The starting design is an antibody Fv modelled against a bacterial transcriptional repressor. VL rests on the target's helical surface and an adjoining loop, while VH lays its third binding loop, CDR-H3, along an acidic strand.

Target sequence: MAATSAHRVSTGERINADAKPGRLQKALENRRVRLTRQRRAILQVMDSAERHLDAGAILDRAQKIDSRVHRVTVYRTIDLLKRYGLIDELDLLHLRGDQHYYESHGPRDHIHVACLRCGKVREFESSLFEQMKAQIERDCNLKITVTRTEIGGYCESCRK

Starting design: VH: EVQLVESGPSLVKPSQTLSLTCSVTGDSITRGNWNWIRKFPGNKLEFMGYINRFGFTYYKPSLKSRISITRDTSKNQYFLQLNSVTAEDTATYYCARSGVGYSSGGGELHYWGQGTSVTVSS VL: DIQMTQTTSSLSASLGDGITISCRASQDVKDRLNWYQQKPDGTVKLLIYYVVLLASGVPSRFSGSGSGTDYSLTISNLEQEDIATYFCQQDYRRPWTFGGGTKLEIK

Modelled complex:
């Protein structure tokens, strides 16, 4: 019998019993990186839905999971993940300027769509983009090895 | 270990183009951001621009009309061209790598070349 | 552009002392604050990044602190090799900018 010394977080026990290790946590475990409770909280935040968080957002969300998370732990975790190539730091300065976002590497190309006023960023995927890349390879006689696609505009709440 | 070495002329005449090469060993220039920094007489440091792992560039706005940063991935080298130089461009020029791992962001400069002194005079 | 100010241009201290070098940003740089050491021969290396992270090979007698617009580098137990000029740099908003430097002399 596996000893389930599961702990509760809010009312408060979903973390251990229901938490599945995400991709980043598994990747670090496979590299035999020791994971403290605080680092696990940070990785849980980073492995959940949004792929482009800044360090402040990561800290705030991780502190809701474990209030002992400190900024130095967040920065060390980000630094470690960048060194292993598990995340990328996005520099969307030409669309919004100045925020540093962290995104895990994925297997598919995607398009970053940003509001030029509020700075919210979302990912967009389309088979039409893949078709356009195939056409470029045919018509320009080259193999695409890198793409970076950013689209800026104004979201509904920021339009005038 | 990542190493960077600057090379190029030590003297350039006003109105000419300054051209410098950074030769990189120990990692591929297809990773991280590759920067040019200069230090003026009087010890002021200025970030000039970078070329990122994808080959896209960013230039300091005050230099944008005169600067070009390019690369040759087959030689693992990247280059600075600064057009229309004046005596105010006299400086020590450094190449430097920012960021860690495979990241395309971050401006903390983890690896620096030794620097090369360039004088602009007639 | 974000202006970085190091109001102290030079410091003199004795071996074994501690010193603190200050850096002020013209706006909040969100902990994107780095410190560099330039030796007299002109070589430059990163000491600290993200305010608080030591770069590889940097002794633990170097430390960083601060937030918002006000940041500090502390060097304890000064050694002869610490004779250098120290620069802060922000990498929050491009173009990245440096402070004017603080020269440390050891008597």
């Amino acid at each position: 019998m596996a000893a389930t010394s599961a702990h509760r977080v809010s009312t408060g026990e979903r973390i251990n019993a229901d938490a599945k290790p995400g991709r980043l946590q598994k990747a670090l475990e496979n590299r035999r990186v020791r994971l403290t409770r605080q680092r696990r909280a940070i990785l849980q935040v980073m492995d959940s839905a949004e792929r482009h968080l800044d360090a402040g957002a990561i800290l705030d969300r991780a502190q809701k999971i474990d209030s002992r998370v400190h900024r130095v732990t967040v920065y060390r975790t980000i630094d470690l993940l960048k060194r292993y190539g598990l995340i990328d730091e996005l520099d969307l300065l030409h669309l919004r300027g100045d925020q540093h976002y962290y995104e895990s590497h994925g297997p598919r190309d995607h398009i970053h769509v940003a509001c030029l006023r509020c700075g919210k960023v979302r990912e967009f995927e389309s088979s039409l983009f893949e078709q356009m890349k195939a056409q470029i390879e045919r018509d320009c006689n080259l193999k695409i090895t890198v793409t970076r696609t950013e689209i800026g505009g104004y979201c509904e709440s920021c339009r005038k | 270990e990542v190493q960077l070495v600057e090379s190029g002329p030590s003297l350039v005449k006003p109105s000419q183009t300054l051209s410098l090469t950074c030769s990189v060993t120990g990692d591929s220039i297809t990773r991280g951001n590759w920067n040019w920094i200069r230090k003026f007489p009087g010890n002021k440091l200025e970030f000039m621009g970078y070329i990122n792992r994808f080959g896209f560039t960013y230039y300091k706005p005050s230099l944008k009309s005169r600067i070009s940063i390019t690369r040759d991935t087959s030689k693992n080298q990247y280059f600075l061209q600064l057009n229309s130089v004046t005596a105010e461009d006299t400086a020590t020029y450094y190449c430097a790598r920012s960021g860690v791992g495979y990241s395309s962001g971050g401006g903390e400069l983890h690896y620096w070349g030794q620097g090369t002194s360039v004088t602009v005079s007639s | 552009d974000i202006q970085m100010t190091q109001t102290t241009s030079s410091l003199s201290a004795s071996l074994g002392d501690g010193i603190t070098i200050s850096c002020r940003a013209s706006q909040d740089v969100k902990d994107r604050l780095n410190w560099y050491q330039q030796k007299p021969d002109g070589t430059v290396k990163l000491l600290i990044y993200y305010v608080v992270l030591l770069a590889s090979g940097v002794p633990s007698r170097f430390s960083g602190s601060g937030s918002g617009t006000d940041y500090s580098l502390t060097i304890s137990n000064l050694e002869q090799e610490d004779i250098a000029t120290y620069f802060c740099q922000q990498d929050y908003r491009r173009p990245w900018t440096f402070g004017g430097g603080t020269k440390l002399e050891i008597k």

All structures and changes in binding described here are computed predictions rather than measurements. Numbering is sequential along each chain. Binder residues are marked VH or VL, and all others belong to the target.

## Round 1

Problem: VH Ser103 hydrogen-bonds to the Glu89 backbone, VL Asp31 pairs with Arg71 and bonds to Tyr75, and VL Arg94 pairs with Asp91. Does mutating VH serine 103 to alanine, VL aspartate 31 to phenylalanine and VL arginine 94 to histidine cost any binding?

Solution: Yes, predicted binding falls, so the starting design remains the baseline. No reliable pose emerges, but removing salt bridges is a plausible cause.

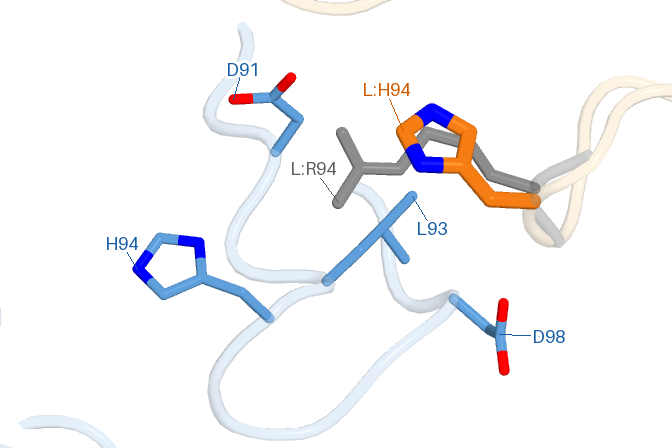
VL arginine 94 (gray) to histidine (orange), overlaid on the earlier pose near target Asp91 and Leu93 (blue). Dashes in these pictures mark polar contacts in a single prediction; the text counts only contacts that most of the models share.

## Round 2

Problem: VH Gly105 bonds backbone to backbone with Glu89. VL Tyr49 hydrogen-bonds to Asp79 and Arg83, VL Val51 grazes Arg71, and VL Leu53 rests against Tyr75 and Arg76. Suppose we change VH glycine 105 to lysine, VL tyrosine 49 to aspartate, VL valine 51 to leucine and VL leucine 53 to glycine. Is that an upgrade?

Solution: No, it is a large predicted downgrade, with no dependable pose. The new aspartate may repel Asp79, and glycine cannot supply leucine's packing.

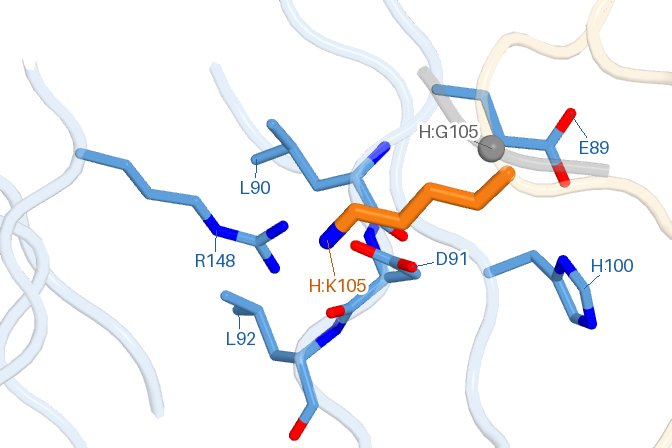
VH glycine 105 to lysine, overlaid on the earlier pose near target Glu89 and Asp91.

## Round 3

Problem: VH Phe56 lies against Arg148, VL Leu53 against Tyr75 and Arg76, and VL Tyr92 against Asp98, its backbone bonding to His100. Is changing VH phenylalanine 56 to isoleucine, VL leucine 53 to arginine and VL tyrosine 92 to histidine worth pursuing?

Solution: No, it is predicted to bind far worse. The pose is uncertain, though a positive charge beside Arg76 is a reasonable suspect.

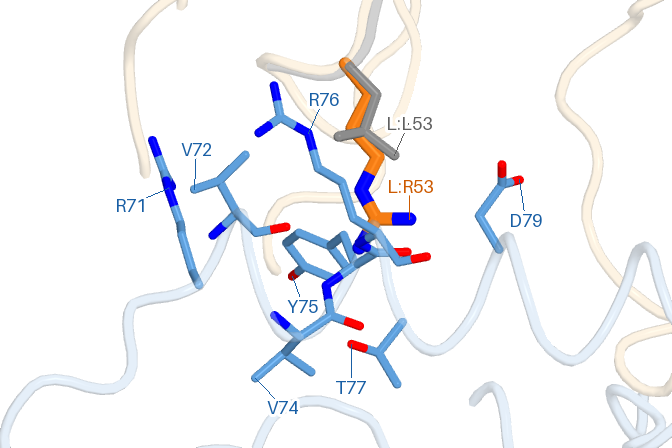
VL leucine 53 to arginine, overlaid on the earlier pose near target Tyr75 and Arg76.

## Round 4

Problem: VL Tyr50, in CDR-L2, leans on Tyr75 and hydrogen-bonds to Lys82. Could you say whether VL tyrosine 50 to histidine is a favourable change?

Solution: Yes, it is predicted to be favourable and becomes the baseline. Histidine keeps the Tyr75 contact but loses the Lys82 bond. VL Val52 now reaches Tyr75 too, while VH Arg53 comes near the like-charged Arg148. The smaller ring may let the loop settle around Tyr75, although the contacts do not fully explain the gain.

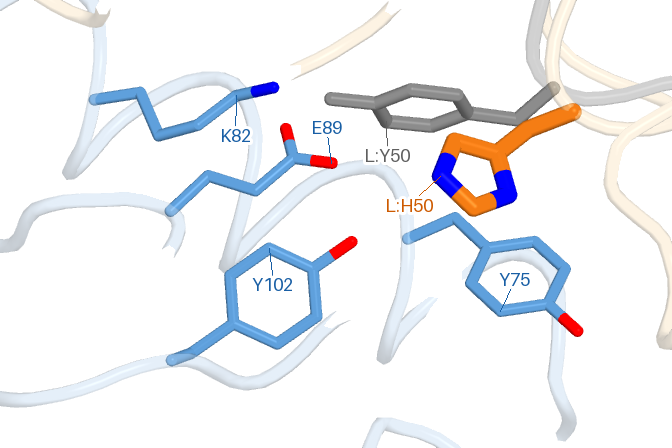
VL tyrosine 50 to histidine, with target Tyr75 and Lys82.

## Round 5

Problem: VL Lys30 has no lasting contact, and VL Leu53 covers Tyr75 and Arg76. VL Arg32 forms a salt bridge with Glu89, lies against His100 and hydrogen-bonds to target Tyr102. Do VL lysine 30 to leucine, VL arginine 32 to lysine and VL leucine 53 to glycine cost us anything?

Solution: Yes, much of the predicted binding is lost, and the variant cannot be placed reliably. Lysine's shorter reach and the missing leucine could both contribute.

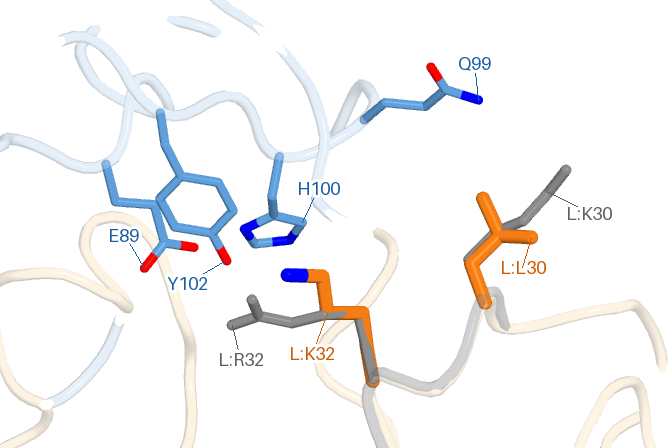
VL arginine 32 to lysine and lysine 30 to leucine, overlaid on the earlier pose near target Glu89 and His100.

## Round 6

Problem: Suppose the only mutation is VL arginine 32 to phenylalanine, at the CDR-L1 position touching target Glu89, His100 and Tyr102. Would that be an upgrade?

Solution: No, it is a steep computed downgrade, without a trustworthy pose. A ring might still lie against His100, but it offers neither charge nor hydrogen bonds, which this site probably needs.

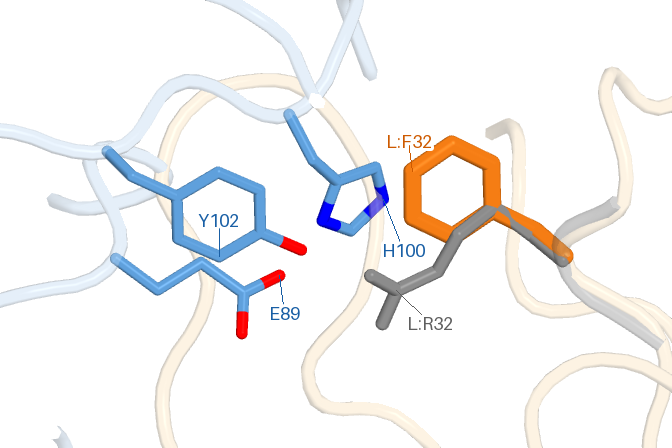
VL arginine 32 to phenylalanine, overlaid on the earlier pose near target Glu89, His100 and Tyr102.

## Round 7

Problem: In this baseline VH Tyr58 has no consistent partner, VH Ser103 and VH Gly105 only brush the region around Glu89, and VL Val52 meets Val72 and Tyr75. Is it worth pursuing VH tyrosine 58 to glutamate, VH serine 103 to glycine, VH glycine 105 to proline and VL valine 52 to leucine?

Solution: No, modelled binding is far worse and the pose is unresolved. Proline may distort CDR-H3, but its effect is not isolated.

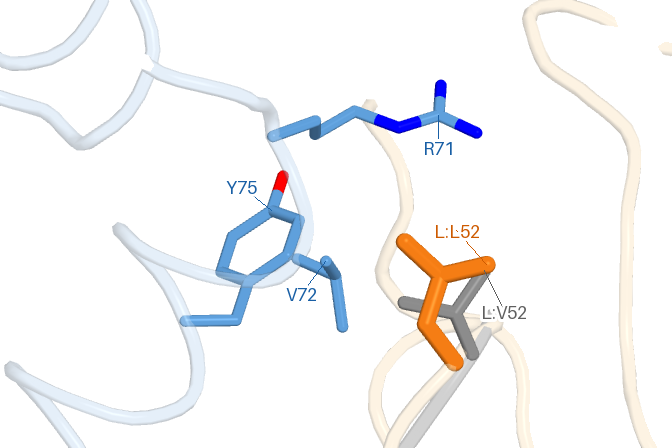
VL valine 52 to leucine, with target Arg71, Val72 and Tyr75.

## Round 8

Problem: VH Tyr50 now has no stable contact, VH Phe56 touches Leu93, VH Tyr102 lies against Arg148, and VL Val51 grazes Arg71. Would you call VH tyrosine 50 to phenylalanine, VH phenylalanine 56 to threonine, VH tyrosine 102 to asparagine and VL valine 51 to alanine favourable?

Solution: Yes, the prediction is favourable, and all four enter the baseline. VH Phe50 and VH Thr56 both meet Leu93, VH Asn102 skims Lys82, and VL Ala51 has no regular partner. Arg148 gains contact with VH Phe54 and is no longer close to VH Arg53. A more hydrophobic seat for Leu93 and less repulsion may explain the shared gain.

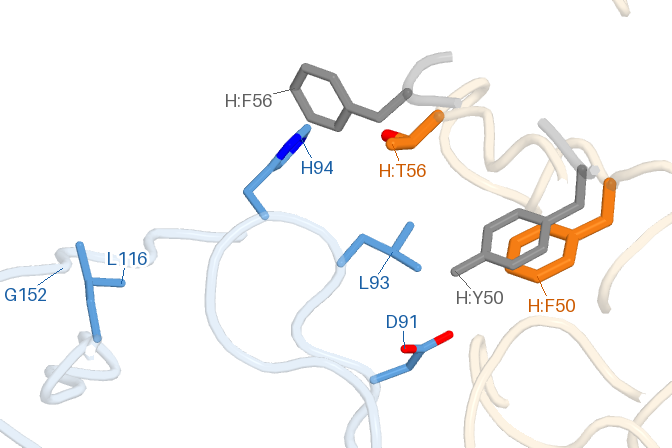
VH phenylalanine 56 to threonine and tyrosine 50 to phenylalanine, with target Asp91, Leu93 and His94.

## Round 9

Problem: VH Gly105 brushes Glu89 and Asp91, VL Tyr49 bonds to Asp79 and Arg83, and VL His50 and VL Leu53 both touch Tyr75. Is there a cost to changing VH glycine 105 to tyrosine, VL tyrosine 49 to lysine, VL histidine 50 to phenylalanine and VL leucine 53 to tyrosine?

Solution: Yes, predicted binding drops sharply. Without a dependable pose, crowding by the new tyrosines and repulsion between lysine and Arg83 remain guesses.

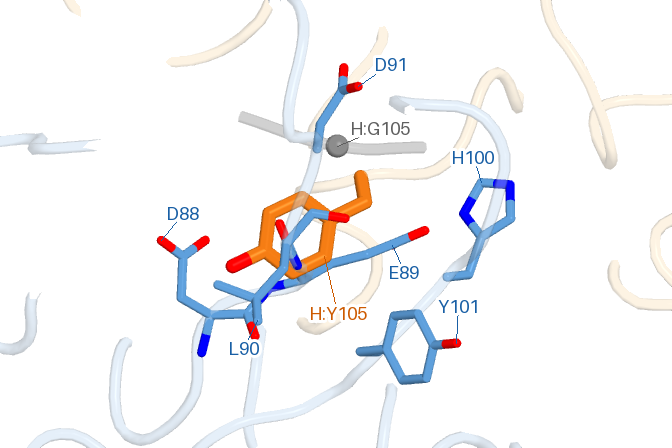
VH glycine 105 to tyrosine, overlaid on the earlier pose near target Glu89 and Asp91.

## Round 10

Problem: VL Arg32 holds target Glu89, His100 and Tyr102, the VL Tyr92 backbone bonds to His100, and VL Arg94 pairs with Asp91 and touches Leu93. Suppose we change VL arginine 32 to valine, VL tyrosine 92 to lysine and VL arginine 94 to lysine. Is that an upgrade?

Solution: No, it is a predicted downgrade. VL Val32 keeps only His100, VL Lys92 merely skims that loop, and VL Lys94 retains the salt bridge while touching His94. VH Arg53 also loses its salt bridge to Asp88. A looser hold on the acidic strand is the likely cause.

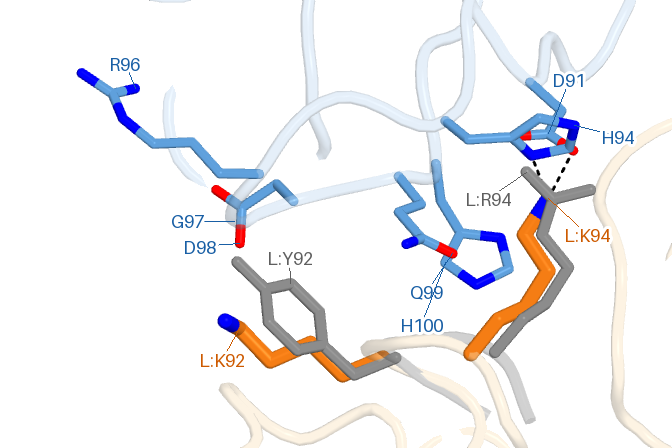
VL arginine 94 to lysine and tyrosine 92 to lysine, with target Asp91, His94 and His100.

## Round 11

Problem: VH Phe54 touches Val146 and Arg148, VL Tyr49 bonds to Asp79 and Arg83, and VL Val52 meets Val72 and Tyr75. Are VH phenylalanine 54 to leucine, VL tyrosine 49 to phenylalanine and VL valine 52 to isoleucine worth pursuing?

Solution: Not for predicted binding, which is about unchanged, so the baseline stays. VH Leu54 keeps only Arg148, VL Phe49 touches Asp79 without hydrogen bonds, and VH Arg53 loses its Asp88 salt bridge. VL Ile52 adds packing against Arg71, perhaps offsetting these losses.

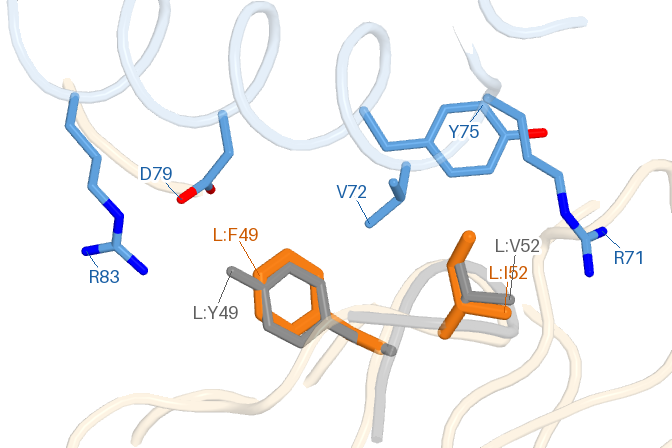
VL valine 52 to isoleucine and tyrosine 49 to phenylalanine, with target Arg71, Tyr75 and Asp79.

## Round 12

Problem: VH Ser103 hydrogen-bonds to Asp88 and the Glu89 backbone, VH Ser104 bonds to Arg148, and VL Arg32 holds target Glu89, His100 and Tyr102. Could VH serine 103 to tryptophan, VH serine 104 to tyrosine and VL arginine 32 to threonine be favourable?

Solution: No, they are predicted to be strongly unfavourable, and no convincing pose appears. Bulky rings probably fit poorly along the strand, and threonine cannot replace the salt bridge.

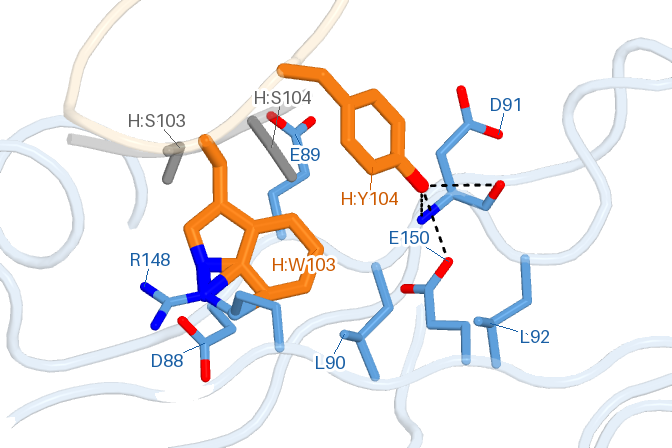
VH serine 103 to tryptophan and serine 104 to tyrosine, with target Asp88, Glu89 and Arg148.

## Round 13

Problem: VL arginine 32 to lysine keeps a positive charge facing target Glu89, His100 and Tyr102. Does this mutation alone cost anything?

Solution: Yes, predicted binding weakens. Lysine keeps the Glu89 salt bridge and His100 contact but loses the bond to target Tyr102. VH Ser103 and VH Gly106 also lose bonds to Glu89, though VL Arg94 gains contact with His94. Charge alone seems insufficient: arginine's broad, hydrogen-bonding tip may organise the whole patch.

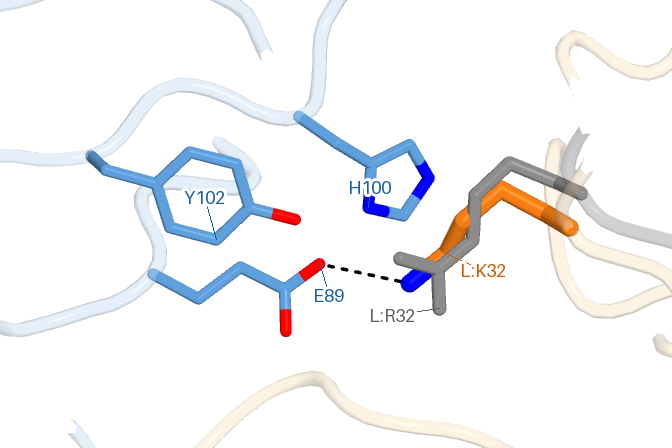
VL arginine 32 to lysine, with target Glu89, His100 and Tyr102.

## Round 14

Problem: VH Leu109 has no lasting target contact, the VL Tyr92 backbone bonds to His100, and VL Arg94 pairs with Asp91 and touches Leu93. Suppose we change VH leucine 109 to phenylalanine, VL tyrosine 92 to asparagine and VL arginine 94 to phenylalanine. Is that an upgrade?

Solution: Yes, it is a predicted upgrade, and all three join the baseline. VL Asn92 adds a hydrogen bond to His100, although VL Asp91 loses its own. VL Phe94 gives up the salt bridge but keeps Leu93, which VH Tyr58 now touches too. VH Phe109 still lacks a target partner, while CDR-H3 gains bonds to target Asp88 and Asp91. Better enclosure of Leu93 and the new bonds may together outweigh the lost charge pair.

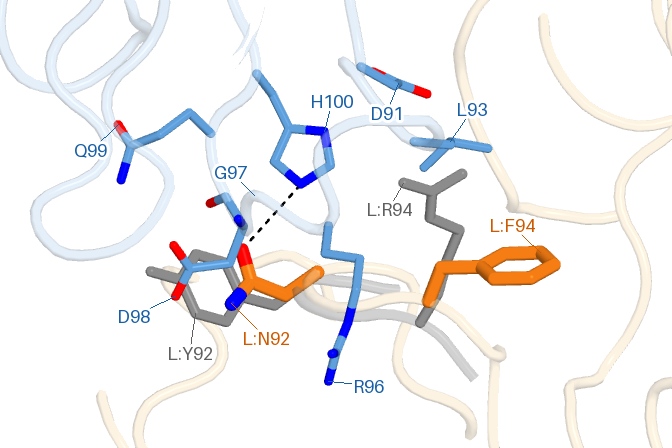
VL arginine 94 to phenylalanine and tyrosine 92 to asparagine, with target Asp91, Leu93 and His100.

## Round 15

Problem: VH Phe54 touches Val146, VH Val100 rests on Lys82 and Arg83, VH Gly101 grazes that pair, and VL Arg32 holds target Glu89, His100 and Tyr102. Should we pursue VH phenylalanine 54 to histidine, VH valine 100 to glycine, VH glycine 101 to serine and VL arginine 32 to lysine?

Solution: No, the variant is expected to bind far worse. VH His54 keeps Val146, but VH Gly100 and VH Ser101 find no stable partners. VL Lys32 again misses target Tyr102, and VH loses bonds to Asp88 while gaining others to the nearby backbone. The lost packing and Asp88 bonds probably compound lysine's cost.

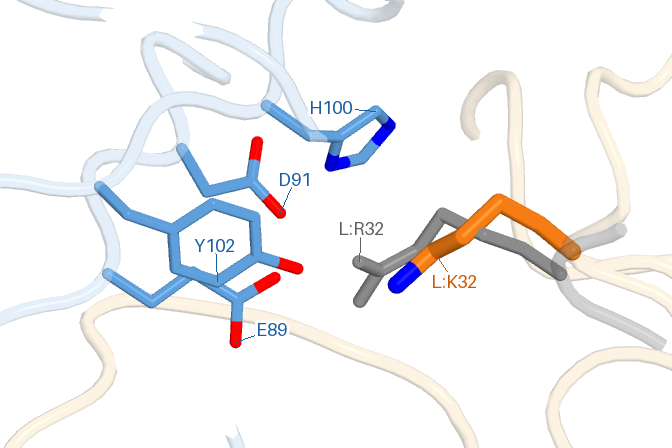
VL arginine 32 to lysine, with target Glu89, Asp91, His100 and Tyr102.

## Round 16

Problem: VH Val100 sits against the helical residues Lys82 and Arg83. Could you say whether VH valine 100 to serine is favourable?

Solution: It is predicted to be roughly neutral, so the baseline stays. Serine keeps both contacts and hydrogen-bonds to Asp79. VH Gly105 gains a backbone bond to Glu89, while VL Asn92 loses its side-chain bond to His100. The gains and losses apparently cancel.

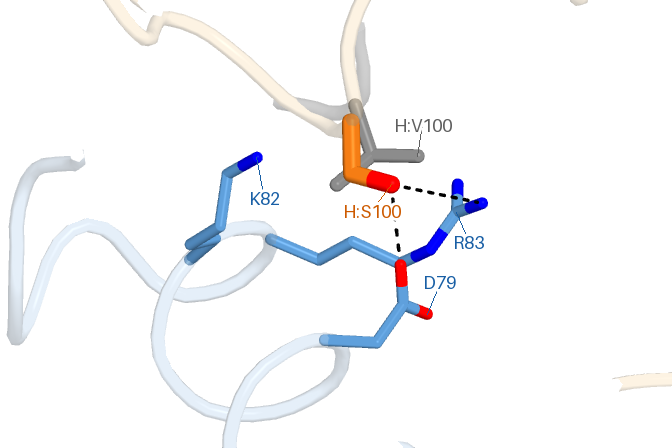
VH valine 100 to serine, with target Asp79, Lys82 and Arg83.

## Round 17

Problem: VH Tyr58 lies against Leu93 and His94, VH Gly105 brushes the acidic strand, VL Asp91 grazes His100, and VL Asn92 hydrogen-bonds to it. Do VH tyrosine 58 to lysine, VH glycine 105 to arginine, VL aspartate 91 to leucine and VL asparagine 92 to histidine cost us anything?

Solution: Yes, the predicted loss is large, and no reliable pose results. Crowding at the strand and poorer cover for Leu93 are possible causes.

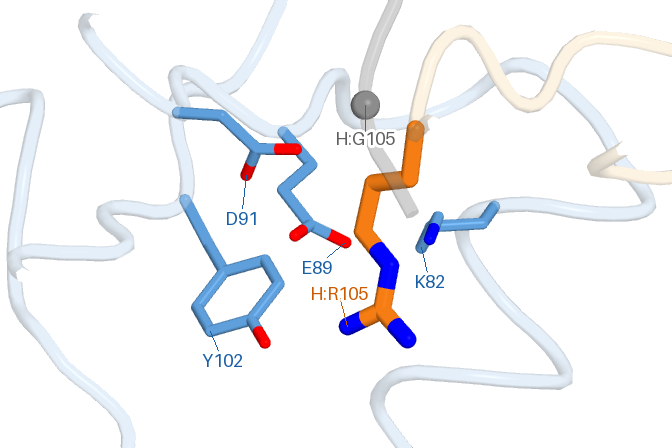
VH glycine 105 to arginine, overlaid on the earlier pose near target Lys82, Glu89 and Asp91.

## What the predictions favour

The best design carries the mutations of rounds 4, 8 and 14. It is predicted to bind far better than the start, with a confidently modelled interface.

Final design: VH: EVQLVESGPSLVKPSQTLSLTCSVTGDSITRGNWNWIRKFPGNKLEFMGFINRFGTTYYKPSLKSRISITRDTSKNQYFLQLNSVTAEDTATYYCARSGVGNSSGGGEFHYWGQGTSVTVSS VL: DIQMTQTTSSLSASLGDGITISCRASQDVKDRLNWYQQKPDGTVKLLIYHAVLLASGVPSRFSGSGSGTDYSLTISNLEQEDIATYFCQQDNRFPWTFGGGTKLEIK

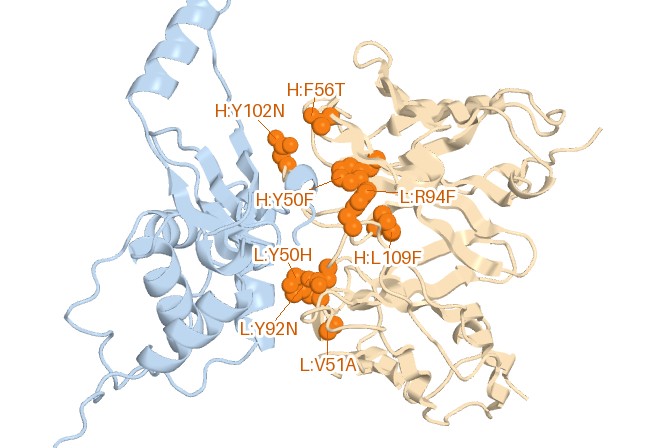
The final complex, with the target pale blue, the binder pale orange and side chains that differ from the start as orange spheres.

The clearest preference is for arginine at VL 32, linking target Glu89, His100 and Tyr102. As single mutations, lysine weakens predicted binding and phenylalanine weakens it greatly. Beside Tyr75, histidine is favoured over tyrosine at VL 50, with aliphatic side chains at VL 52 and 53 completing the packing. VL Asp31 and VL Tyr49 supply polar contacts to this helical surface, and VH 100 accepts valine or serine.

The remaining lessons come from combined mutations and are less certain. The predictions favour aromatic rings around Leu93, at VH 50, VH 58 and VL 94, and asparagine at VL 92 to bond with His100. Along Asp88 and Glu89 they favour small serines and glycines at VH 103 to 106. They argue against adding bulk there, against replacing VH Gly105 or VL Leu53, and against placing a charge at VL 49.